Biochemist: The target is a thioesterase domain-containing protein from Pseudomonadota: MTPPEPSTAGVPEGFARHPRRSPLTEPWEPIYFKATPEAYILGLRLAQAHTNSRGLIHGGLIAALADNAMGLSCSVKGGLSGIVTINLSVDYLGSAKIGQWLVFETTFTKVGGSICFAQCFVTADGEPCARANATFKIPNKKS

The starting design is an 81-residue minibinder: SELHLGKIIRGPHGEELRITLRISPDGRKVRIHAVYRGPDDDDLQAAATAVAYKYLREMKKKHPNSEVVMTAAFLAPNEPD

Backbone model:
Amino acid sequence: MTPPEPSTAGVPEGFARHPRRSPLTEPWEPIYFKATPEAYILGLRLAQAHTNSRGLIHGGLIAALADNAMGLSCSVKGGLSGIVTINLSVDYLGSAKIGQWLVFETTFTKVGGSICFAQCFVTADGEPCARANATFKIPNKKS
Amino acid sequence: SELHLGKIIRGPHGEELRITLRISPDGRKVRIHAVYRGPDDDDLQAAATAVAYKYLREMKKKHPNSEVVMTAAFLAPNEPD
């Protein structure tokens, strides 16, 4: 099976390399993003590095990237920096396999004065495989 | 028949953010394409993303009944578009 696309093979329209890196997510690169007025959407092509021992998407990866997608969506909506996860809850709805395109789409955000709330769906080739909820603390300004 | 607009924003470290706007003839689709050209630096790319996202929100306010989506690319200083 040859790759279906040239230099951006397997990357859907609108996605570009996500600019933020962290030591935790570095082994999972490349990670992509797409921006809408409502959300900072993350995407990636499922590969061996993203899988558990059975070759299916790892639940911990889903949790980490859902947390990032929701936090980034709150941050860009509220013009925030330095928000911190208070709570993260993930419901695993189905599995995903190597080769599928994963999308972490924040579907709800509420940016309050000191707390953000968000919800996210995770899909593999358009099929739901998880949904998540999170709350974030907005840090107090230092005097 | 499509409306095309352009804007260039330059940063202090030689980076450039080029934003183009396309509006469909019926006005129902607004497409923003943001191209960062500059160092492969996480902080500069994140700052450019924040600027582009502010523009995205402003366009949604100007076109509240339209589908507004931004596409983006991050290019090295010498990389062709």
């Amino acid at each position: 099976m040859t790759p279906p696309e040239p230099s951006t093979a397997g990357v859907p329209e609108g996605f570009a390399r996500h600019p933020r890196r962290s030591p935790l997510t570095e082994p999972w690169e490349p990670i992509y993003f797409k921006a809408t007025p409502e959300a900072y959407i993350l995407g990636l092509r499922l590969a061996q590095a993203h899988t558990n021992s059975r070759g299916l998407i790892h639940g911990g990866l889903i949790a980490a990237l859902a947390d990032n997608a929701m936090g980034l969506s709150c941050s860009v909506k509220g013009g925030l920096s330095g928000i911190v996860t208070i709570n993260l809850s993930v419901d695993y709805l189905g599995s995903a396999k190597i080769g599928q395109w994963l999308v972490f789409e924040t579907t709800f955000t509420k940016v309050g004065g000191s707390i953000c709330f968000a919800q996210c769906f995770v899909t593999a080739d358009g099929e739901p495989c998880a949904r998540a909820n999170a709350t974030f603390k907005i840090p107090n300004k230092k005097s | 028949s499509e409306l095309h607009l352009g804007k260039i924003i330059r940063g202090p470290h030689g980076e450039e953010l080029r934003i183009t706007l396309r509006i469909s003839p019926d006005g129902r689709k607004v497409r923003i394409h943001a191209v960062y050209r500059g160092p492969d630096d996480d902080d500069l790319q994140a700052a450019a993303t924040a600027v582009a996202y502010k523009y995205l929100r402003e366009m949604k306010k100007k076109h509240p009944n339209s589908e507004v989506v931004m596409t983006a690319a991050f290019l090295a200083p010498n990389e062709p578009d």

How does it sit?

Structural biologist: All the structures and binding changes here come from computation, not measurement. The binder uses its first helix and fourth strand. On the helix, Tyr53, Leu56 and Lys60 gather around target Pro37, while Tyr53 and Arg57 hydrogen-bond to the target's backbone. On the strand, Met70 pairs backbone to backbone with target Ala35, and Thr71 and Phe74 add packing.

Biochemist: Does the variant with threonine in place of Val69 lose affinity?

Structural biologist: No, it gains predicted affinity and becomes the running best. Valine at this strand position only grazes target Ala35, whereas threonine rests against target Lys34. The two are similar in shape, so the hydroxyl may simply suit these polar surroundings better.

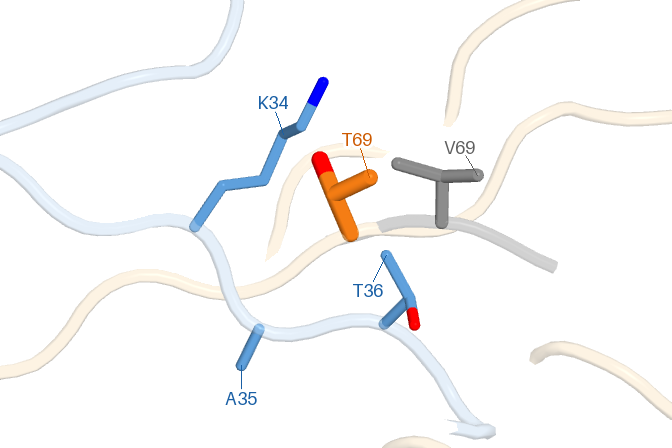
Threonine (orange) in place of Val69 (gray), with target Lys34, Ala35 and Thr36 in blue. These views use one predicted model apiece and draw its polar contacts as dashes; the text follows the consensus of the predictions, so the two can differ.

Biochemist: Should I prioritize glutamine in place of Ala50 when choosing binders to make?

Structural biologist: Yes, predicted binding rises, and the substitution is carried forward. From the helix, alanine hardly reaches target Val76 and Gly79. Glutamine settles against Gly79, and its longer, polar side chain plausibly suits the exposed backbone of that loop.

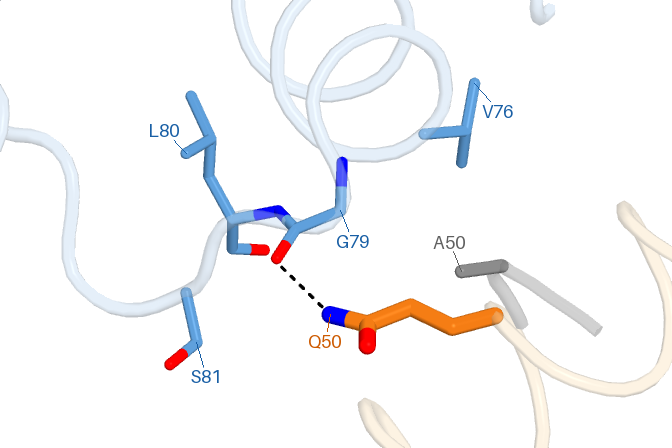
Glutamine in place of Ala50, with target Val76, Gly79, Leu80 and Ser81.

Biochemist: What happens to affinity with alanine in place of Val51?

Structural biologist: Computed affinity holds steady, and the running best keeps valine. Although this position is on the binding helix, neither side chain makes lasting contact with the target.

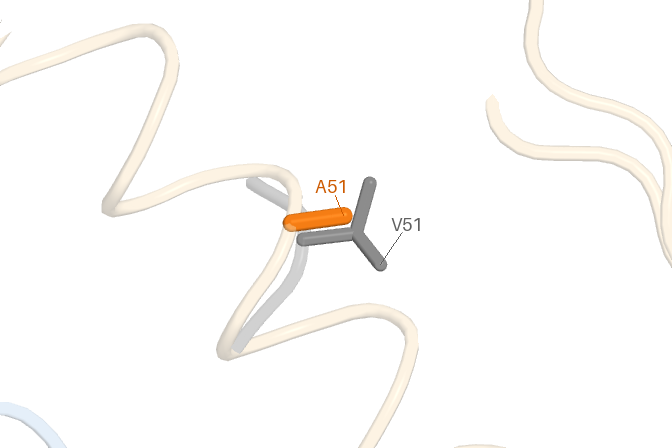
Alanine in place of Val51, with no target residue near enough to draw.

Biochemist: Does threonine in place of Lys60 cost affinity?

Structural biologist: No, predicted affinity is preserved, though lysine stays. Both residues lean from the helix onto target Pro37. Binder Tyr53 loses its hydrogen bond to target Thr36, and binder Thr69 leaves target Lys34, apparently at little cost.

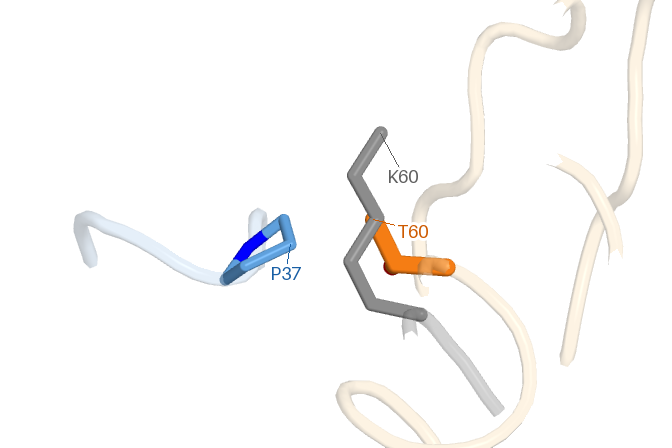
Threonine in place of Lys60, beside target Pro37.

Biochemist: Is methionine in place of Gln50 worth prioritizing?

Structural biologist: No, modelled binding falls sharply. Methionine keeps the contact with target Gly79 and even adds target Val76, so more packing is not enough. My inference is that this loop prefers a polar amide to a hydrophobic chain of similar length.

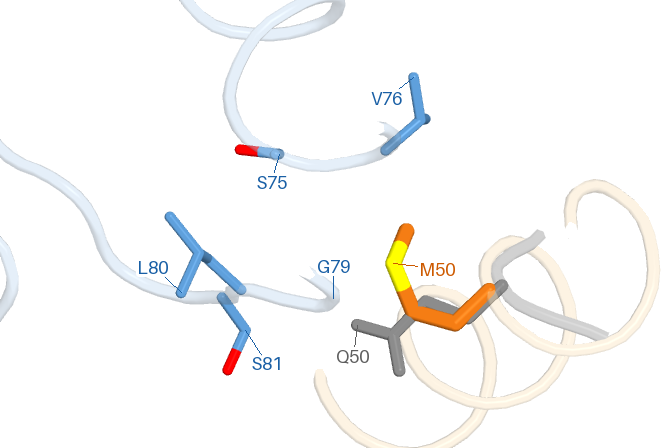
Methionine in place of Gln50, with target Val76, Gly79, Leu80 and Ser81.

Biochemist: How does affinity respond to glutamate in place of Arg57?

Structural biologist: It is predicted to fall steeply. In the running best, this helix arginine lies against target Pro37 and hydrogen-bonds to the backbone of target Val76. Glutamate does neither, probably because it is shorter and cannot donate that bond. Binder Tyr53 also trades a backbone bond from target Ala39 to Pro37, and binder Thr69 loses its packing.

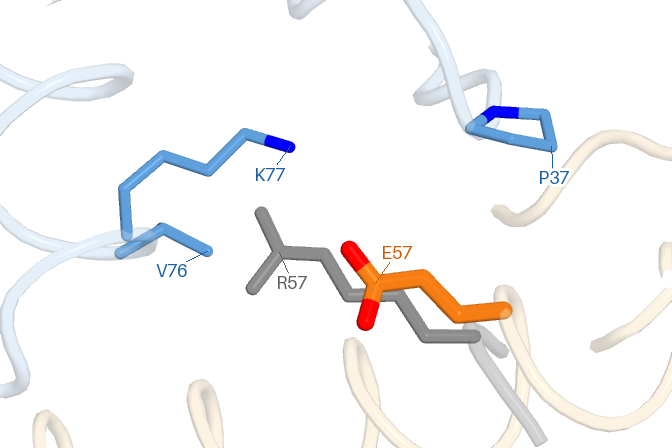
Glutamate in place of Arg57, with target Pro37, Val76 and Lys77.

Biochemist: Is affinity lost with leucine in place of Met70?

Structural biologist: Yes, the predicted loss is large. Both strand residues touch target Ala35 and keep the backbone hydrogen bond to it, so the contacts don't explain this. Perhaps branched leucine fits less comfortably than flexible methionine.

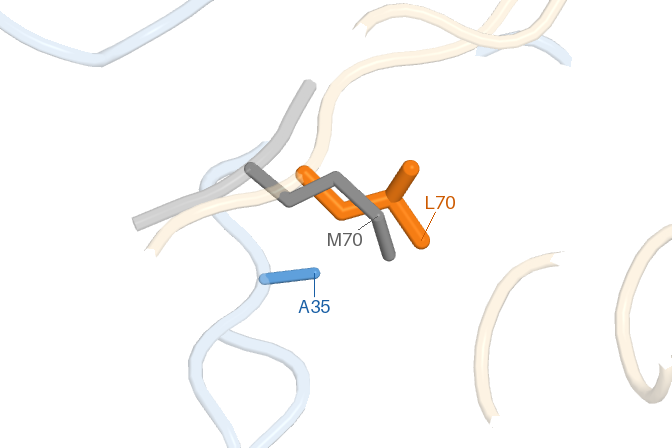
Leucine in place of Met70, beside target Ala35.

Biochemist: Should I favor valine in place of Thr69?

Structural biologist: No, expected binding falls, consistent with the first step, which this reverses. Here valine touches target Lys34 just as threonine does, so that contact alone cannot explain the preference. Binder Thr71 loses the packing it now has against target Phe33, hinting that threonine at 69 helps seat the strand.

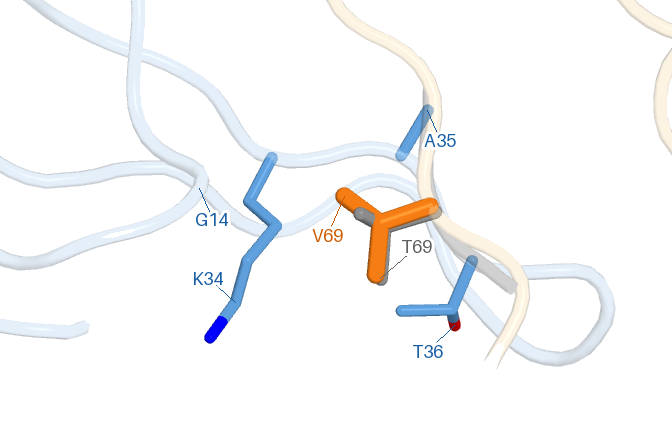
Valine in place of Thr69, with target Gly14, Lys34, Ala35 and Thr36.

Biochemist: What does tyrosine in place of Val68 do to affinity?

Structural biologist: Computed affinity drops a long way. Valine on the strand skims target Ala35, Thr36 and Pro37. Tyrosine presses on Pro37, but binder Leu56 loses target Ala35, suggesting that the bulky ring disturbs the fit nearby. Binder Glu67 also moves away from the like charge of target Glu13, evidently without compensating.

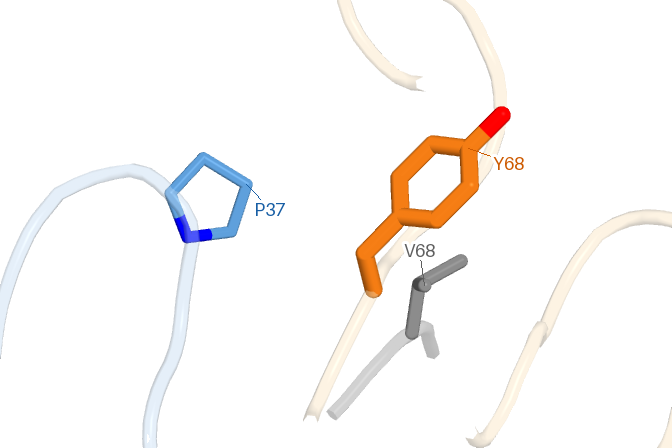
Tyrosine in place of Val68, beside target Pro37.

Biochemist: Does the variant with isoleucine in place of Lys60 lose affinity?

Structural biologist: Yes, a great deal, by prediction. Lysine rests on target Pro37, but the variant cannot be placed reliably, so there are no new contacts to interpret. Branching near the backbone is an unlikely sole cause, since threonine shares it.

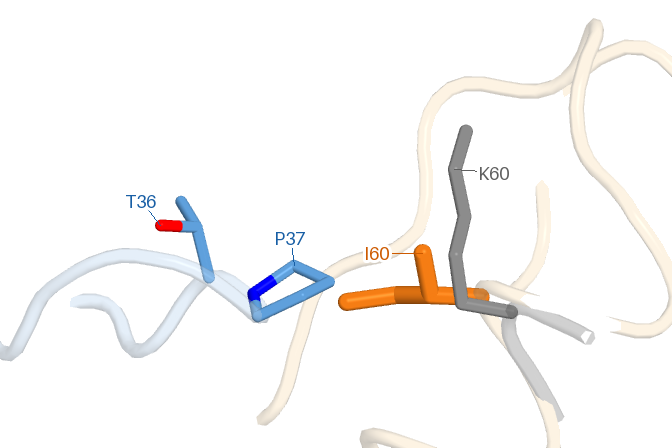
Isoleucine in place of Lys60, laid onto the earlier design's pose, with target Thr36 and Pro37.

Biochemist: Would you prioritize glutamate in place of Phe74?

Structural biologist: No, predicted binding falls. In the running best, this strand phenylalanine covers target Pro19 and Arg20. Glutamate merely brushes the proline and forms no salt bridge with the arginine, while binder Tyr53 loses its bond to target Thr36. A broad nonpolar face seems more useful here than a charge.

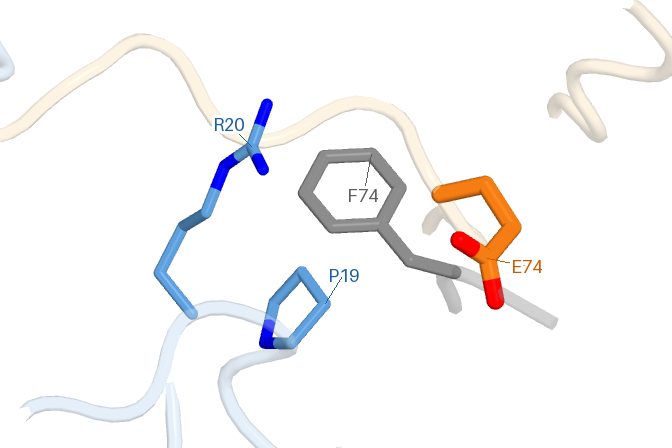
Glutamate in place of Phe74, with target Pro19 and Arg20.

Biochemist: What happens with leucine in place of Lys60?

Structural biologist: Modelled affinity falls heavily. Lysine's contact with target Pro37 gives way to an uncertain placement of the binder, which leaves the cause open. With threonine tolerated and both leucine and isoleucine disfavored, the position appears to need polarity more than positive charge.

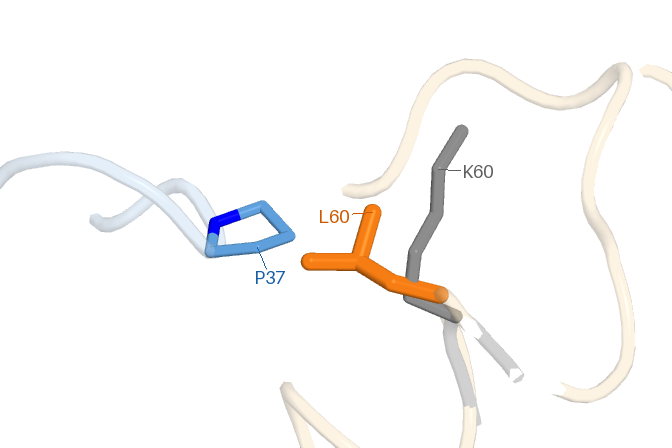
Leucine in place of Lys60, laid onto the earlier design's pose, with target Pro37.

Biochemist: Does aspartate in place of Ala46 weaken binding?

Structural biologist: No, it gains predicted affinity and joins Thr69 and Gln50 in the running best. Alanine on the helix scarcely meets target Ser81. Aspartate hydrogen-bonds to that serine and forms a salt bridge with target Arg20, so one carboxylate links two target loops, a likely source of the gain.

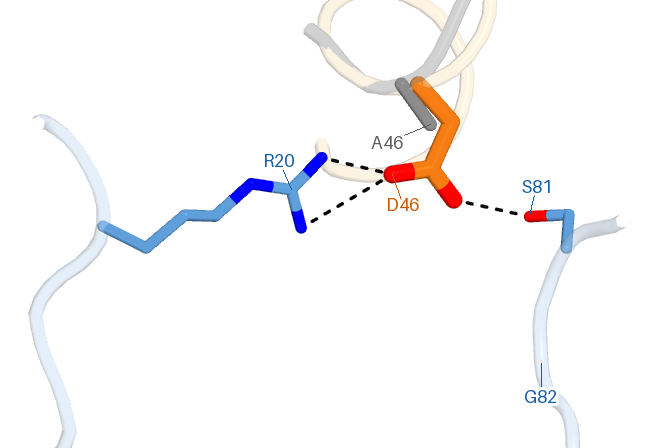
Aspartate in place of Ala46, with target Arg20, Ser81 and Gly82.

Biochemist: Should methionine in place of Thr49 be a priority?

Structural biologist: Yes, computed binding rises, and this becomes the running best. Threonine on the helix makes only glancing contact with target Arg20 and Val76. Methionine reaches target Tyr40, and its flexible, sulfur-containing chain generally suits aromatic neighbors. That seems to outweigh binder Phe74 slipping off target Arg20.

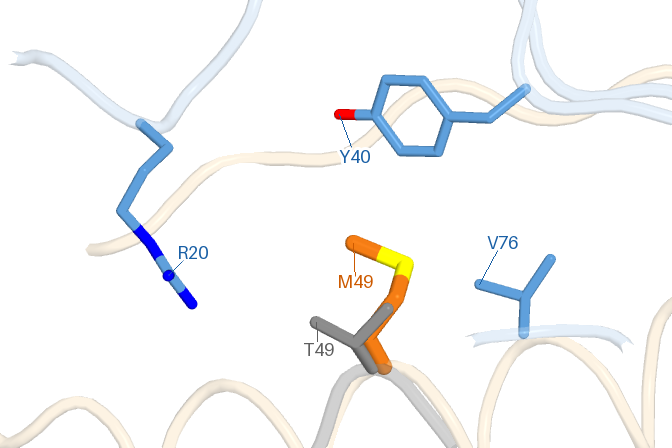
Methionine in place of Thr49, with target Arg20, Tyr40 and Val76.

Biochemist: On this background, what happens with alanine in place of Val51?

Structural biologist: Predicted affinity again holds steady, so valine remains. Neither residue engages the target. Binder Asp46 loses some packing against target Ser81, with no evident penalty.

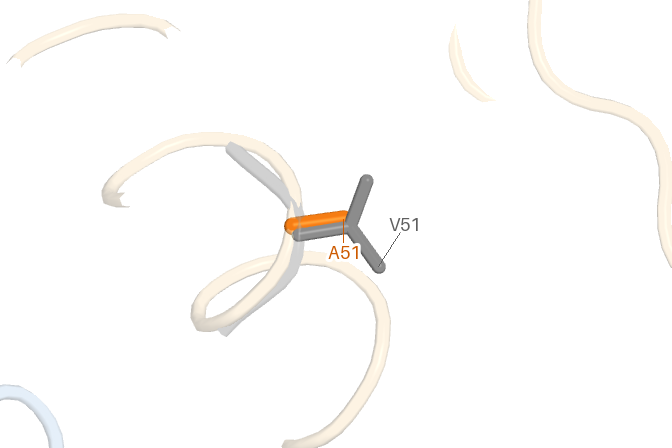
Alanine in place of Val51, with no target residue within drawing range.

Biochemist: Is any affinity lost with glutamate in place of the binder's Asp81?

Structural biologist: No, it is expected to be preserved, and the running best is unchanged. This loop residue ends the chain, the charge stays the same, and neither version has a stable contact with the target.

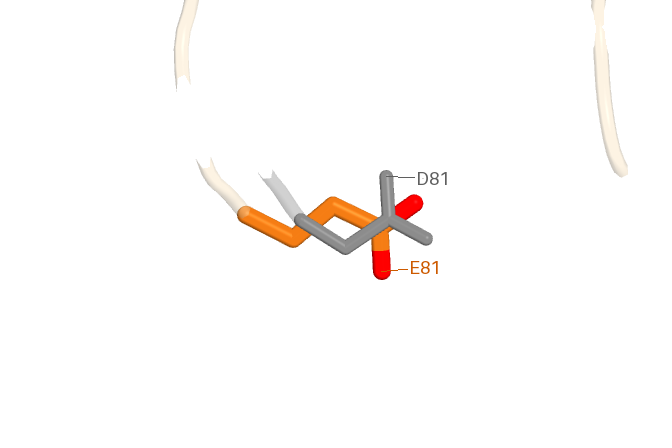
Glutamate in place of Asp81, with no target residue close enough to show.

Biochemist: Which design comes out best overall?

Structural biologist: The one combining Asp46, Met49, Gln50 and Thr69: SELHLGKIIRGPHGEELRITLRISPDGRKVRIHAVYRGPDDDDLQDAAMQVAYKYLREMKKKHPNSEVTMTAAFLAPNEPD

It is predicted to bind far better than the start, and its interface is modelled with confidence. In it, binder Gln50 hydrogen-bonds to the backbone of target Gly79 and Leu80, and binder Arg31 forms a salt bridge with target Glu13, although binder Glu67 sits near that same negative charge.

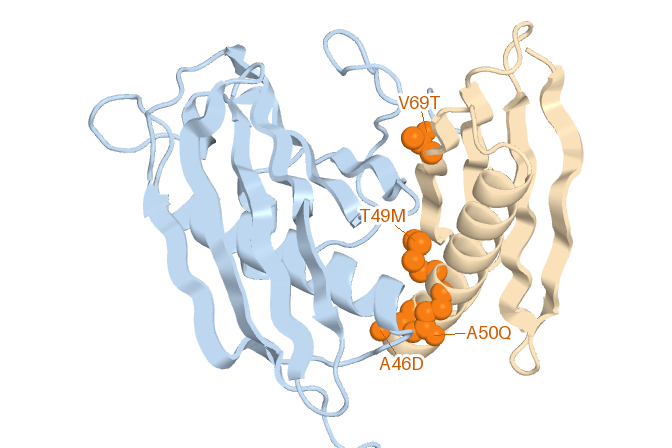
The whole final complex, with the target pale blue, the binder pale orange and side chains that differ from the start as orange spheres.

Biochemist: So what does this target want from a binder?

Structural biologist: The predictions favor a helix and a strand working together. On the helix, Tyr53 bonds to the backbone of target Thr36, Ala39 and Tyr40, with binder Leu56 packed alongside, though no step varies either. Around them, the preferred residues are aspartate at 46 for target Arg20 and Ser81, methionine at 49 for target Tyr40, an amide at 50 for the loop backbone, and arginine at 57, which in the final model bonds to the backbone of target Pro37. Binder position 60 does best staying polar.

On the strand, they favor compact valine at 68, threonine at 69, methionine at 70 against target Ala35, and an aromatic ring at 74 over target Pro19. Binder positions 51 and 81 are indifferent to the substitutions tried. The predictions argue against glutamate at 57 or 74, hydrophobic replacements at 50 or 60, a bulky ring at 68, and even the seemingly conservative leucine at 70.